# Reading a minibinder's interface with heme oxygenase

The starting design is a helical minibinder of 87 residues that lies against a biliverdin-producing heme oxygenase from Alphaproteobacteria. All structures and binding outcomes here come from calculation, and none from experiment.

Target: MHDRIRQGTRAQHERVDAAYAGYDLSTRPDYIQFLQAHRKALWRLEPSWRPVDRAEFTDLAANLDADLDELSARPARPEAVACLDGLAVAYVMRGSRLGGAILRRRIGRGLPGRYMHLPMTLSWPEFTRQLDQVSLDDAIIADARAAFAAFLPTDDR

Starting binder: MSARERLRRALREEDAEEVVRAFGEMLREDAPFSRGFTSEDLVELALDQLDMAIKGKSSAPVREFREGRNPEELLRAVRRAVEEILR

Here is the predicted structure of the unmutated complex.
């Protein structure tokens, strides 16, 4: 399961990476835009959060809002997307945390880092081991592509 | 040799620095990201993920390893979690 979802979403993941590559997290304006894009994604995907993930993803969202409140930059809550497969959403949400471990080192001095430094309850290999226990379902791959699209910083991209 | 085989070997040889490097390579192979990362990035990623895996215990072994100290303490702290991940 894990290897097939990784391969099946590679293009969407690369598009998200490219869209985020221009953010200089050492600067306040770019870090704000980065956080706002993540906040948009989290709340658009919230209806799809698995019950087992809900408490933890709520903590992520709360820390993100706390950072944006400190920066005086909390936007209105976005409209949600259609409900997607919860495991597909978990794959993308937890994967964003893994990439974040590299990026959080680039946050500018004095900028709040609650969201980017919040530890997860599962390491990535622990999560992918759980993912490998699930029967193959190509519909999960399609929903993971949609979940990656929710992370794109603008609606018009 | 796969990153998992490399990691198993590093555990057998009790080479903490190689455990960290091999764990980082495993993460690169398994991860949903496609960007090239330096060896230093992969070490930091590995330490981040190992620190999560030993949650409920002290983060001192990871902190000390980052500072270049007590690699044997890191190995002791992570061995069980890494073995479970490899099963």
């Amino acid at each position: 399961m894990h290897d097939r979802i990784r391969q099946g979403t590679r293009a969407q993941h690369e598009r998200v990476d490219a869209a985020y590559a221009g953010y200089d997290l050492s600067t306040r304006p770019d870090y704000i835009q980065f956080l706002q894009a993540h906040r948009k994604a989290l709340w658009r995907l919230e209806p799809s959060w698995r019950p087992v993930d809900r408490a933890e993803f709520t903590d992520l969202a709360a820390n993100l809002d706390a950072d944006l409140d400190e920066l005086s930059a909390r936007p209105a809550r976005p409209e949600a997307v259609a409900c997607l497969d919860g495991l597909a959403v978990a794959y993308v949400m937890r994967g964003s945390r893994l990439g974040g471990a590299i990026l959080r080192r680039r946050i500018g001095r004095g900028l709040p880092g609650r969201y980017m430094h919040l530890p997860m309850t599962l390491s990535w290999p622990e999560f992918t081991r759980q993912l490998d226990q699930v029967s193959l379902d190509d519909a999960i791959i399609a929903d993971a592509r949609a979940a990656f699209a929710a992370f794109l910083p603008t609606d018009d991209r | 040799m796969s990153a998992r085989e490399r990691l198993r070997r590093a555990l057998r040889e009790e080479d903490a620095e190689e455990v960290v490097r091999a764990f980082g390579e495993m993460l690169r192979e398994d991860a949903p990201f496609s960007r090239g990362f330096t060896s230093e990035d992969l070490v930091e990623l590995a330490l981040d993920q190992l620190d999560m895996a030993i949650k409920g215990k002290s983060s001192a072994p990871v902190r000390e390893f980052r500072e270049g100290r007590n690699p044997e303490e890191l190995l002791r702290a992570v061995r069980r979690a890494v073995e479970e991940i490899l099963r």

The binder's second helix rests against target Trp124 and Pro125. The following loop reaches target His13 and Gly95, and the third helix runs alongside target Leu98, Ile102 and Arg105. Each design is made from the current lead, initially this starting sequence, and compared with it. Substitutions always refer to the binder.

## The second helix and its loop

Q: Binder Phe23 touches target Pro125, while Asp30 hydrogen-bonds through backbone atoms with target His2 and Trp124. What does F23V/D30E do?

A: The predicted effect is neutral, and the lead stands. Val23 makes no lasting contact, while Glu30 hydrogen-bonds to target His2 and pairs with Arg6. Losses and gains may cancel, but the substitutions are not separated here.

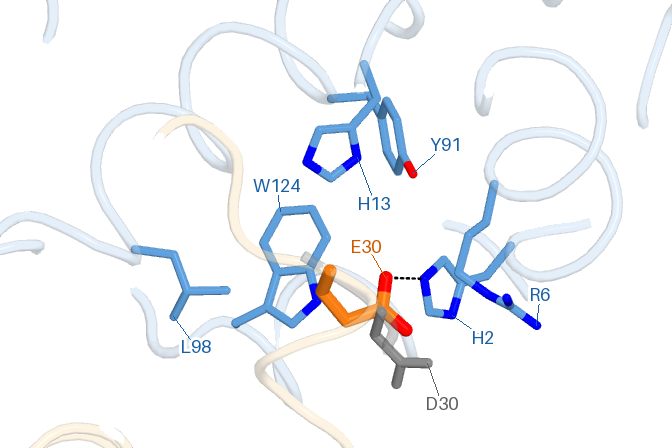
D30E near target His2, Arg6 and Trp124, with the old side chain gray, the new one orange and target residues blue. Only one of the repeated predictions is pictured each time, with dashes for its possible hydrogen bonds; a bond that most other predictions lack is treated as absent in the text.

Q: Binder Phe37 leans on target Ile102. Does adding a hydroxyl through F37Y matter?

A: Little change is expected, so the lead stays. Tyrosine keeps the Ile102 contact, suggesting that either aromatic ring serves.

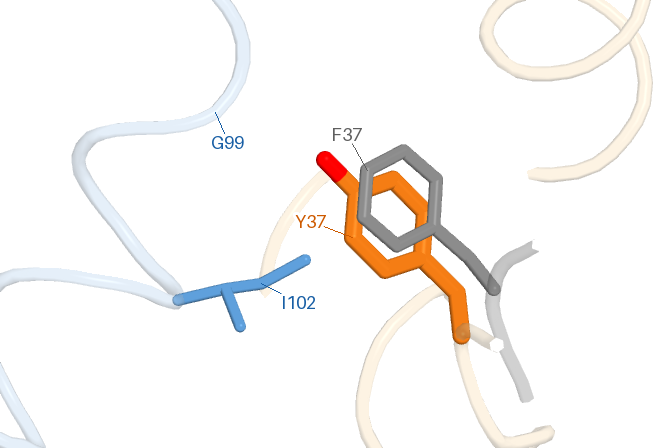
F37Y beside target Gly99 and Ile102.

Q: Binder Arg35 only grazes target Asp17. What follows from reversing its charge with R35D?

A: Again the predicted effect is neutral. Asp35 just brushes target Arg10, and probably neither side chain engages enough for its charge to count.

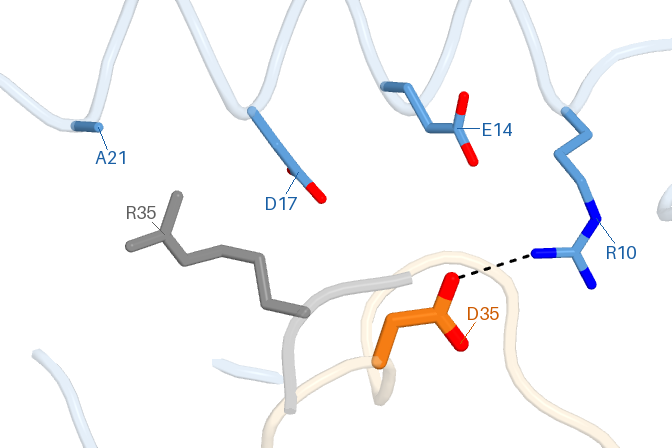
R35D with target Arg10, Glu14, Asp17 and Ala21.

## The third helix and its surroundings

Q: Neither Ala53, in the binder's third helix, nor Val62, in its fourth, keeps in contact with the target. How does A53E/V62I fare?

A: The predicted effect is positive, and this design becomes the current lead. Glu53 hydrogen-bonds to target Ser123, lies against Pro125 and forms a salt bridge with Arg129. Ile62 stays clear of the target. Glutamate looks the likelier contributor, though this pair alone cannot establish that.

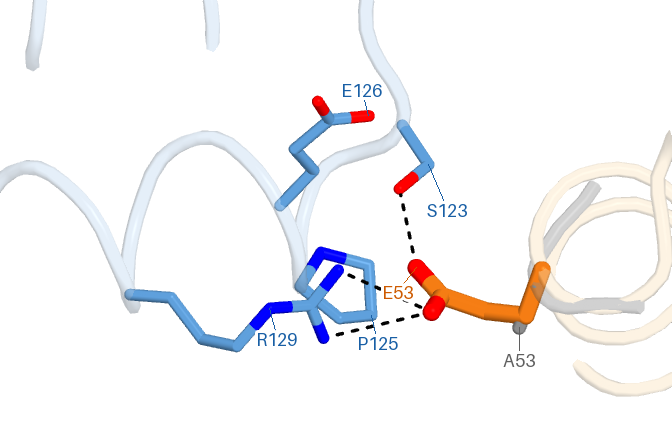
A53E with target Ser123, Pro125, Glu126 and Arg129.

Q: Binder Met52 lies along target Met120, Leu122 and Ser123. What about the branched alternative, M52I?

A: Predicted binding hardly moves, and the lead is unchanged. Ile52 keeps Leu122 and Ser123 but lets go of Met120, a contact that seems dispensable.

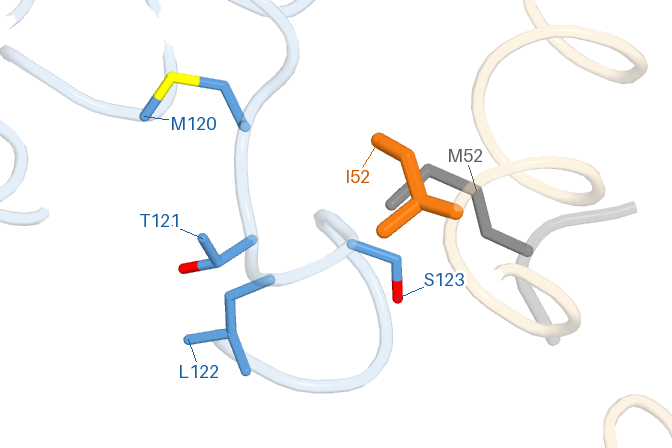
M52I beside target Met120, Thr121, Leu122 and Ser123.

Q: Binder Leu45 sits against target Leu98 and Ile102. What happens with L45K?

A: This substitution is expected to hurt badly and is dropped. Lysine reaches the same residues, but touching them does not make it a good match. The likely cost is placing a charge against a hydrophobic surface with no partner to compensate.

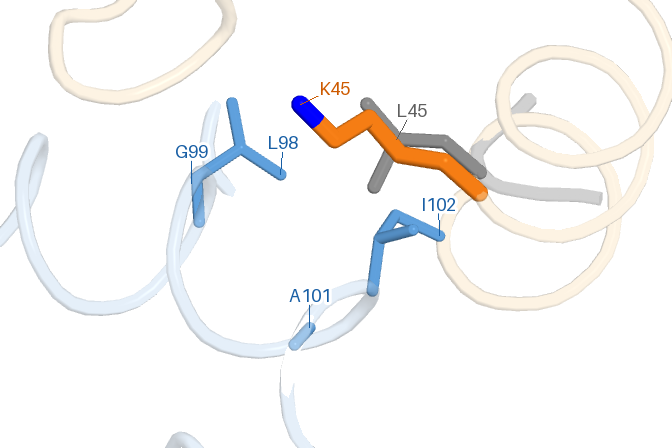
L45K with target Leu98, Gly99, Ala101 and Ile102.

## Around target Trp124

Q: Binder Leu27 nestles against target Leu98, Trp124 and Pro125. What is the effect of removing its side chain with L27G?

A: The predicted effect is negative, so leucine stays. Gly27 retains only a faint contact with Leu98. Lost hydrophobic packing probably explains this, and glycine may also loosen the helix.

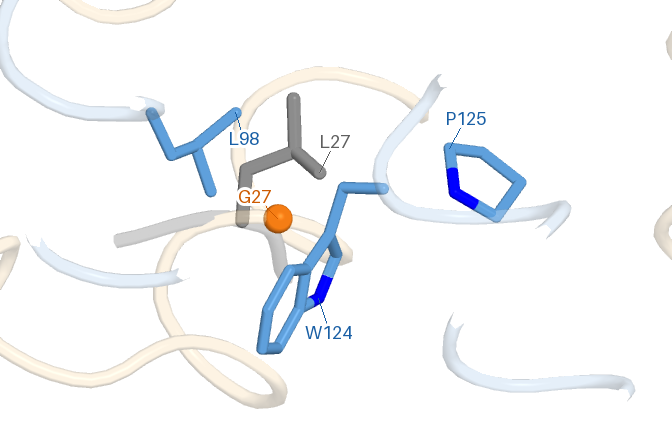
L27G with target Leu98, Trp124 and Pro125.

Q: Binder Glu53 engages target Ser123, Pro125 and Arg129. How does E53V compare?

A: Valine is expected to hurt, and the lead keeps glutamate. Val53 merely skims Ser123 and can form neither the side-chain hydrogen bond nor the salt bridge. With Ile62 still present, this supports a contribution from Glu53 itself.

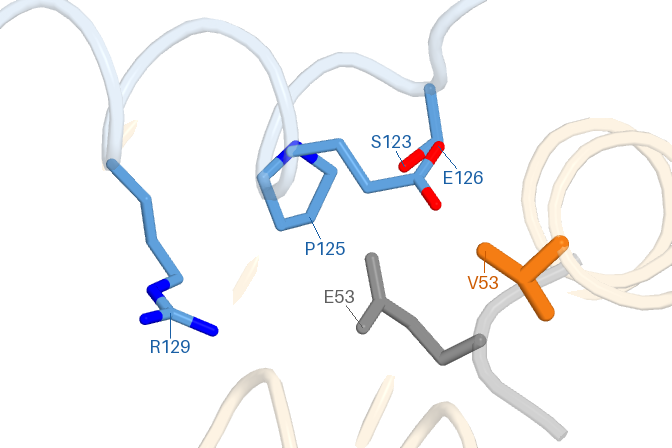
E53V with target Ser123, Pro125, Glu126 and Arg129.

Q: In the current lead, binder Asp30 pairs with target Arg6 and hydrogen-bonds to Trp124. What does D30E do on its own?

A: The predicted effect is negligible, and aspartate remains. Glu30 only brushes target His2, Arg6 and Trp124, while binder Ala31 and Pro32 pick up contact with Trp124. Those shifts may offset the lost bonds.

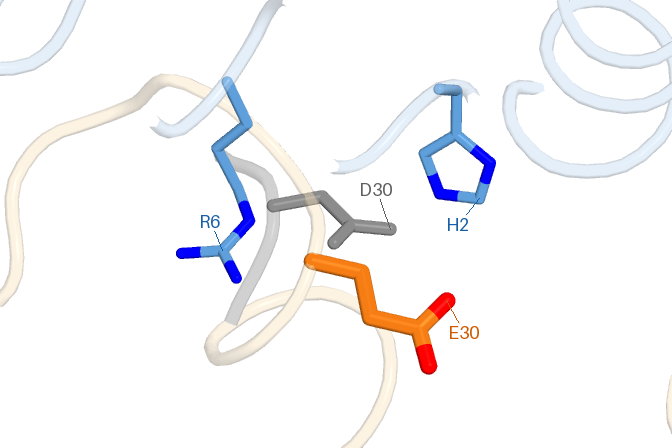
D30E near target His2 and Arg6.

Q: Binder Gln49 touches target Leu98 and hydrogen-bonds to the backbone of Trp124. What comes of shortening it with Q49N?

A: The prediction turns negative, and the substitution is set aside. Asn49 is left with glancing contacts and no such bond. It carries the same amide, so the missing methylene suggests a problem of reach.

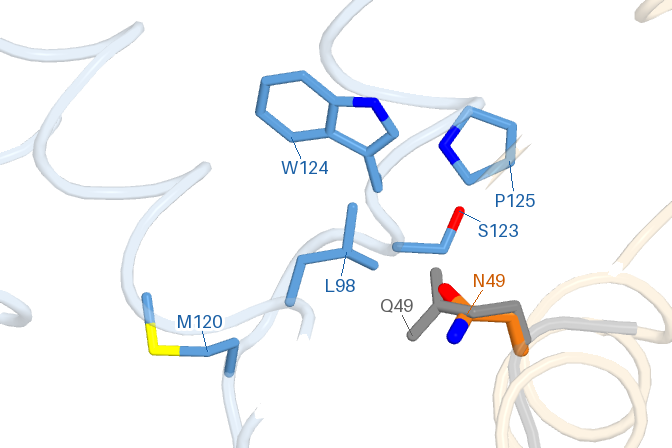
Q49N with target Leu98, Ser123 and Trp124.

## The loop and position 52

Q: Binder Phe33 now touches target Val16, Tyr20, His38, Ser96 and Phe151, with a backbone hydrogen bond to Asp17. Met52 still lies along target Met120, Leu122 and Ser123. What does F33Q/M52D bring?

A: Together they are expected to hurt, and neither is kept. Gln33 retains Asp17 and Tyr20, and Asp52 only Ser123. Both trade a hydrophobic side chain for a polar one and lose packing, so the blame cannot be assigned.

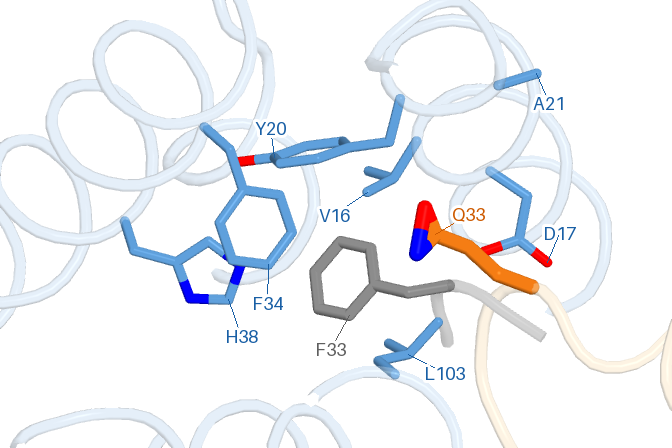
F33Q with target Val16, Asp17, Tyr20 and His38.

Q: Starting from those same contacts of binder Phe33, what does the smaller hydrophobic residue in F33V do?

A: It is expected to help, giving a new current lead. Val33 gives up the ring's partners and touches target Leu98. Meanwhile, binder Glu29 and Pro32 gain backbone hydrogen bonds with target Arg6 and His13, respectively. Less bulk may let the loop settle differently, although valine's own contacts do not explain the gain.

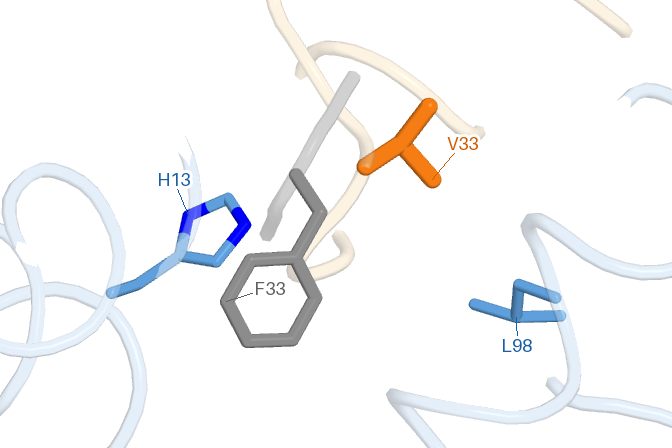
F33V with target His13 and Leu98.

Q: Besides its backbone bond to target His13, binder Pro32 fits against that residue and Tyr91, Gly95 and Trp124. How does P32K fare?

A: The predicted effect is strongly negative, and the lead holds. Lys32 leaves that site for target Arg6 and Arg10, bringing its charge close to the like charge of Arg10. Vacating the site and adding repulsion probably both contribute.

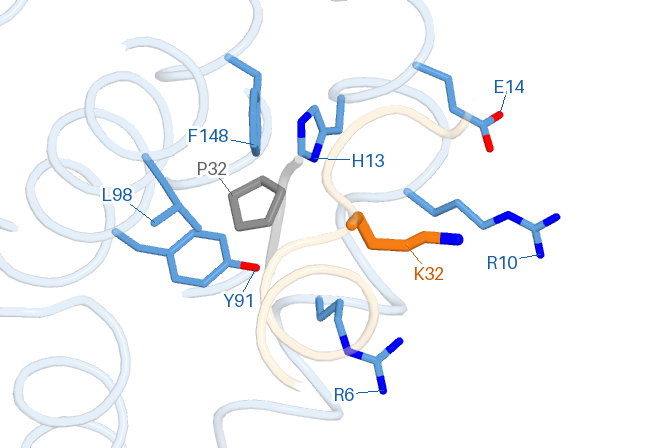
P32K with target Arg6, Arg10, His13 and Tyr91.

Q: Binder Met52 currently touches target Met120 and Ser123. What does a positive charge do here, in M52R?

A: No real change is predicted, and methionine stays. Arg52 touches only Ser123. This position appears more forgiving of lysine-like charge than positions 32 and 45.

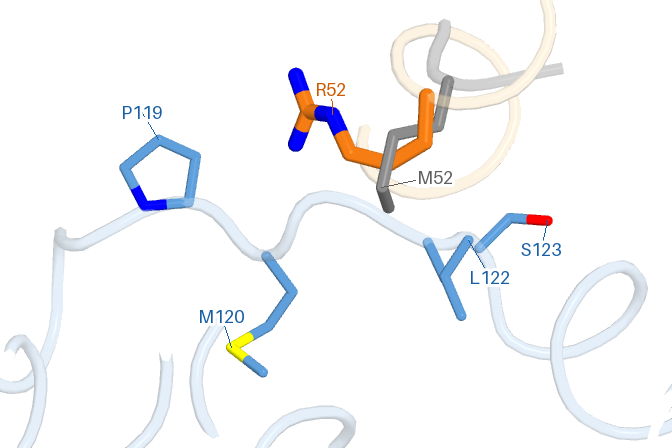
M52R with target Met120, Leu122 and Ser123.

Q: Binder Pro32 still occupies its site by target His13, Tyr91, Gly95 and Trp124. What happens with P32I?

A: The predicted effect is positive, and this design takes over as the current lead. Ile32 fits against target His13, Val92, Gly95, Ser96 and Phe148, and forms a backbone-to-backbone hydrogen bond with Gly95. Isoleucine offers hydrophobic bulk and the backbone NH that proline lacks. Lysine has that NH too, so the side chain's fit probably matters.

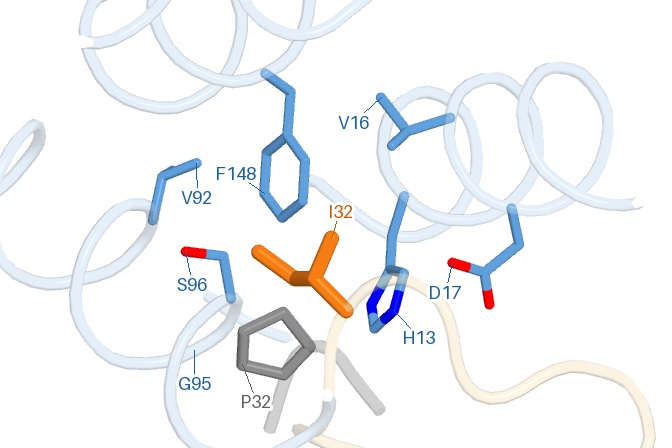
P32I with target His13, Val92, Gly95, Ser96 and Phe148.

## What the target asks of a binder

The best design overall carries P32I/F33V/A53E/V62I. Its modelled interface is confident, and its predicted binding is far better than that of the starting design.

Final binder: MSARERLRRALREEDAEEVVRAFGEMLREDAIVSRGFTSEDLVELALDQLDMEIKGKSSAPIREFREGRNPEELLRAVRRAVEEILR

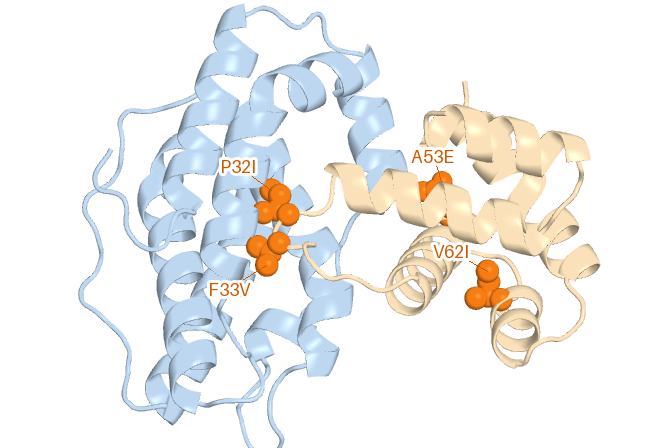
The final complex, with the target pale blue, the binder pale orange and side chains that differ from the start as orange spheres.

The predictions favor hydrophobic side chains at the heart of the interface. Binder Leu27 and Leu45 cover the patch around target Leu98, and Ile32 fills the site by target Val92 and Phe148. Next door, they prefer valine to phenylalanine at binder position 33, which ends up against target Tyr20 and Leu103.

They also favor polar side chains long enough to reach their partners: binder Gln49 for the backbone of target Trp124, and Glu53 for target Ser123 and Arg129. Binder positions 30, 35, 37 and 52 tolerate the single substitutions tried, and the contribution of Ile62 remains unresolved.

The changes to avoid, by these predictions, are lysine at binder position 32 or 45, glycine at 27, asparagine at 49, valine at 53 and the combination F33Q/M52D.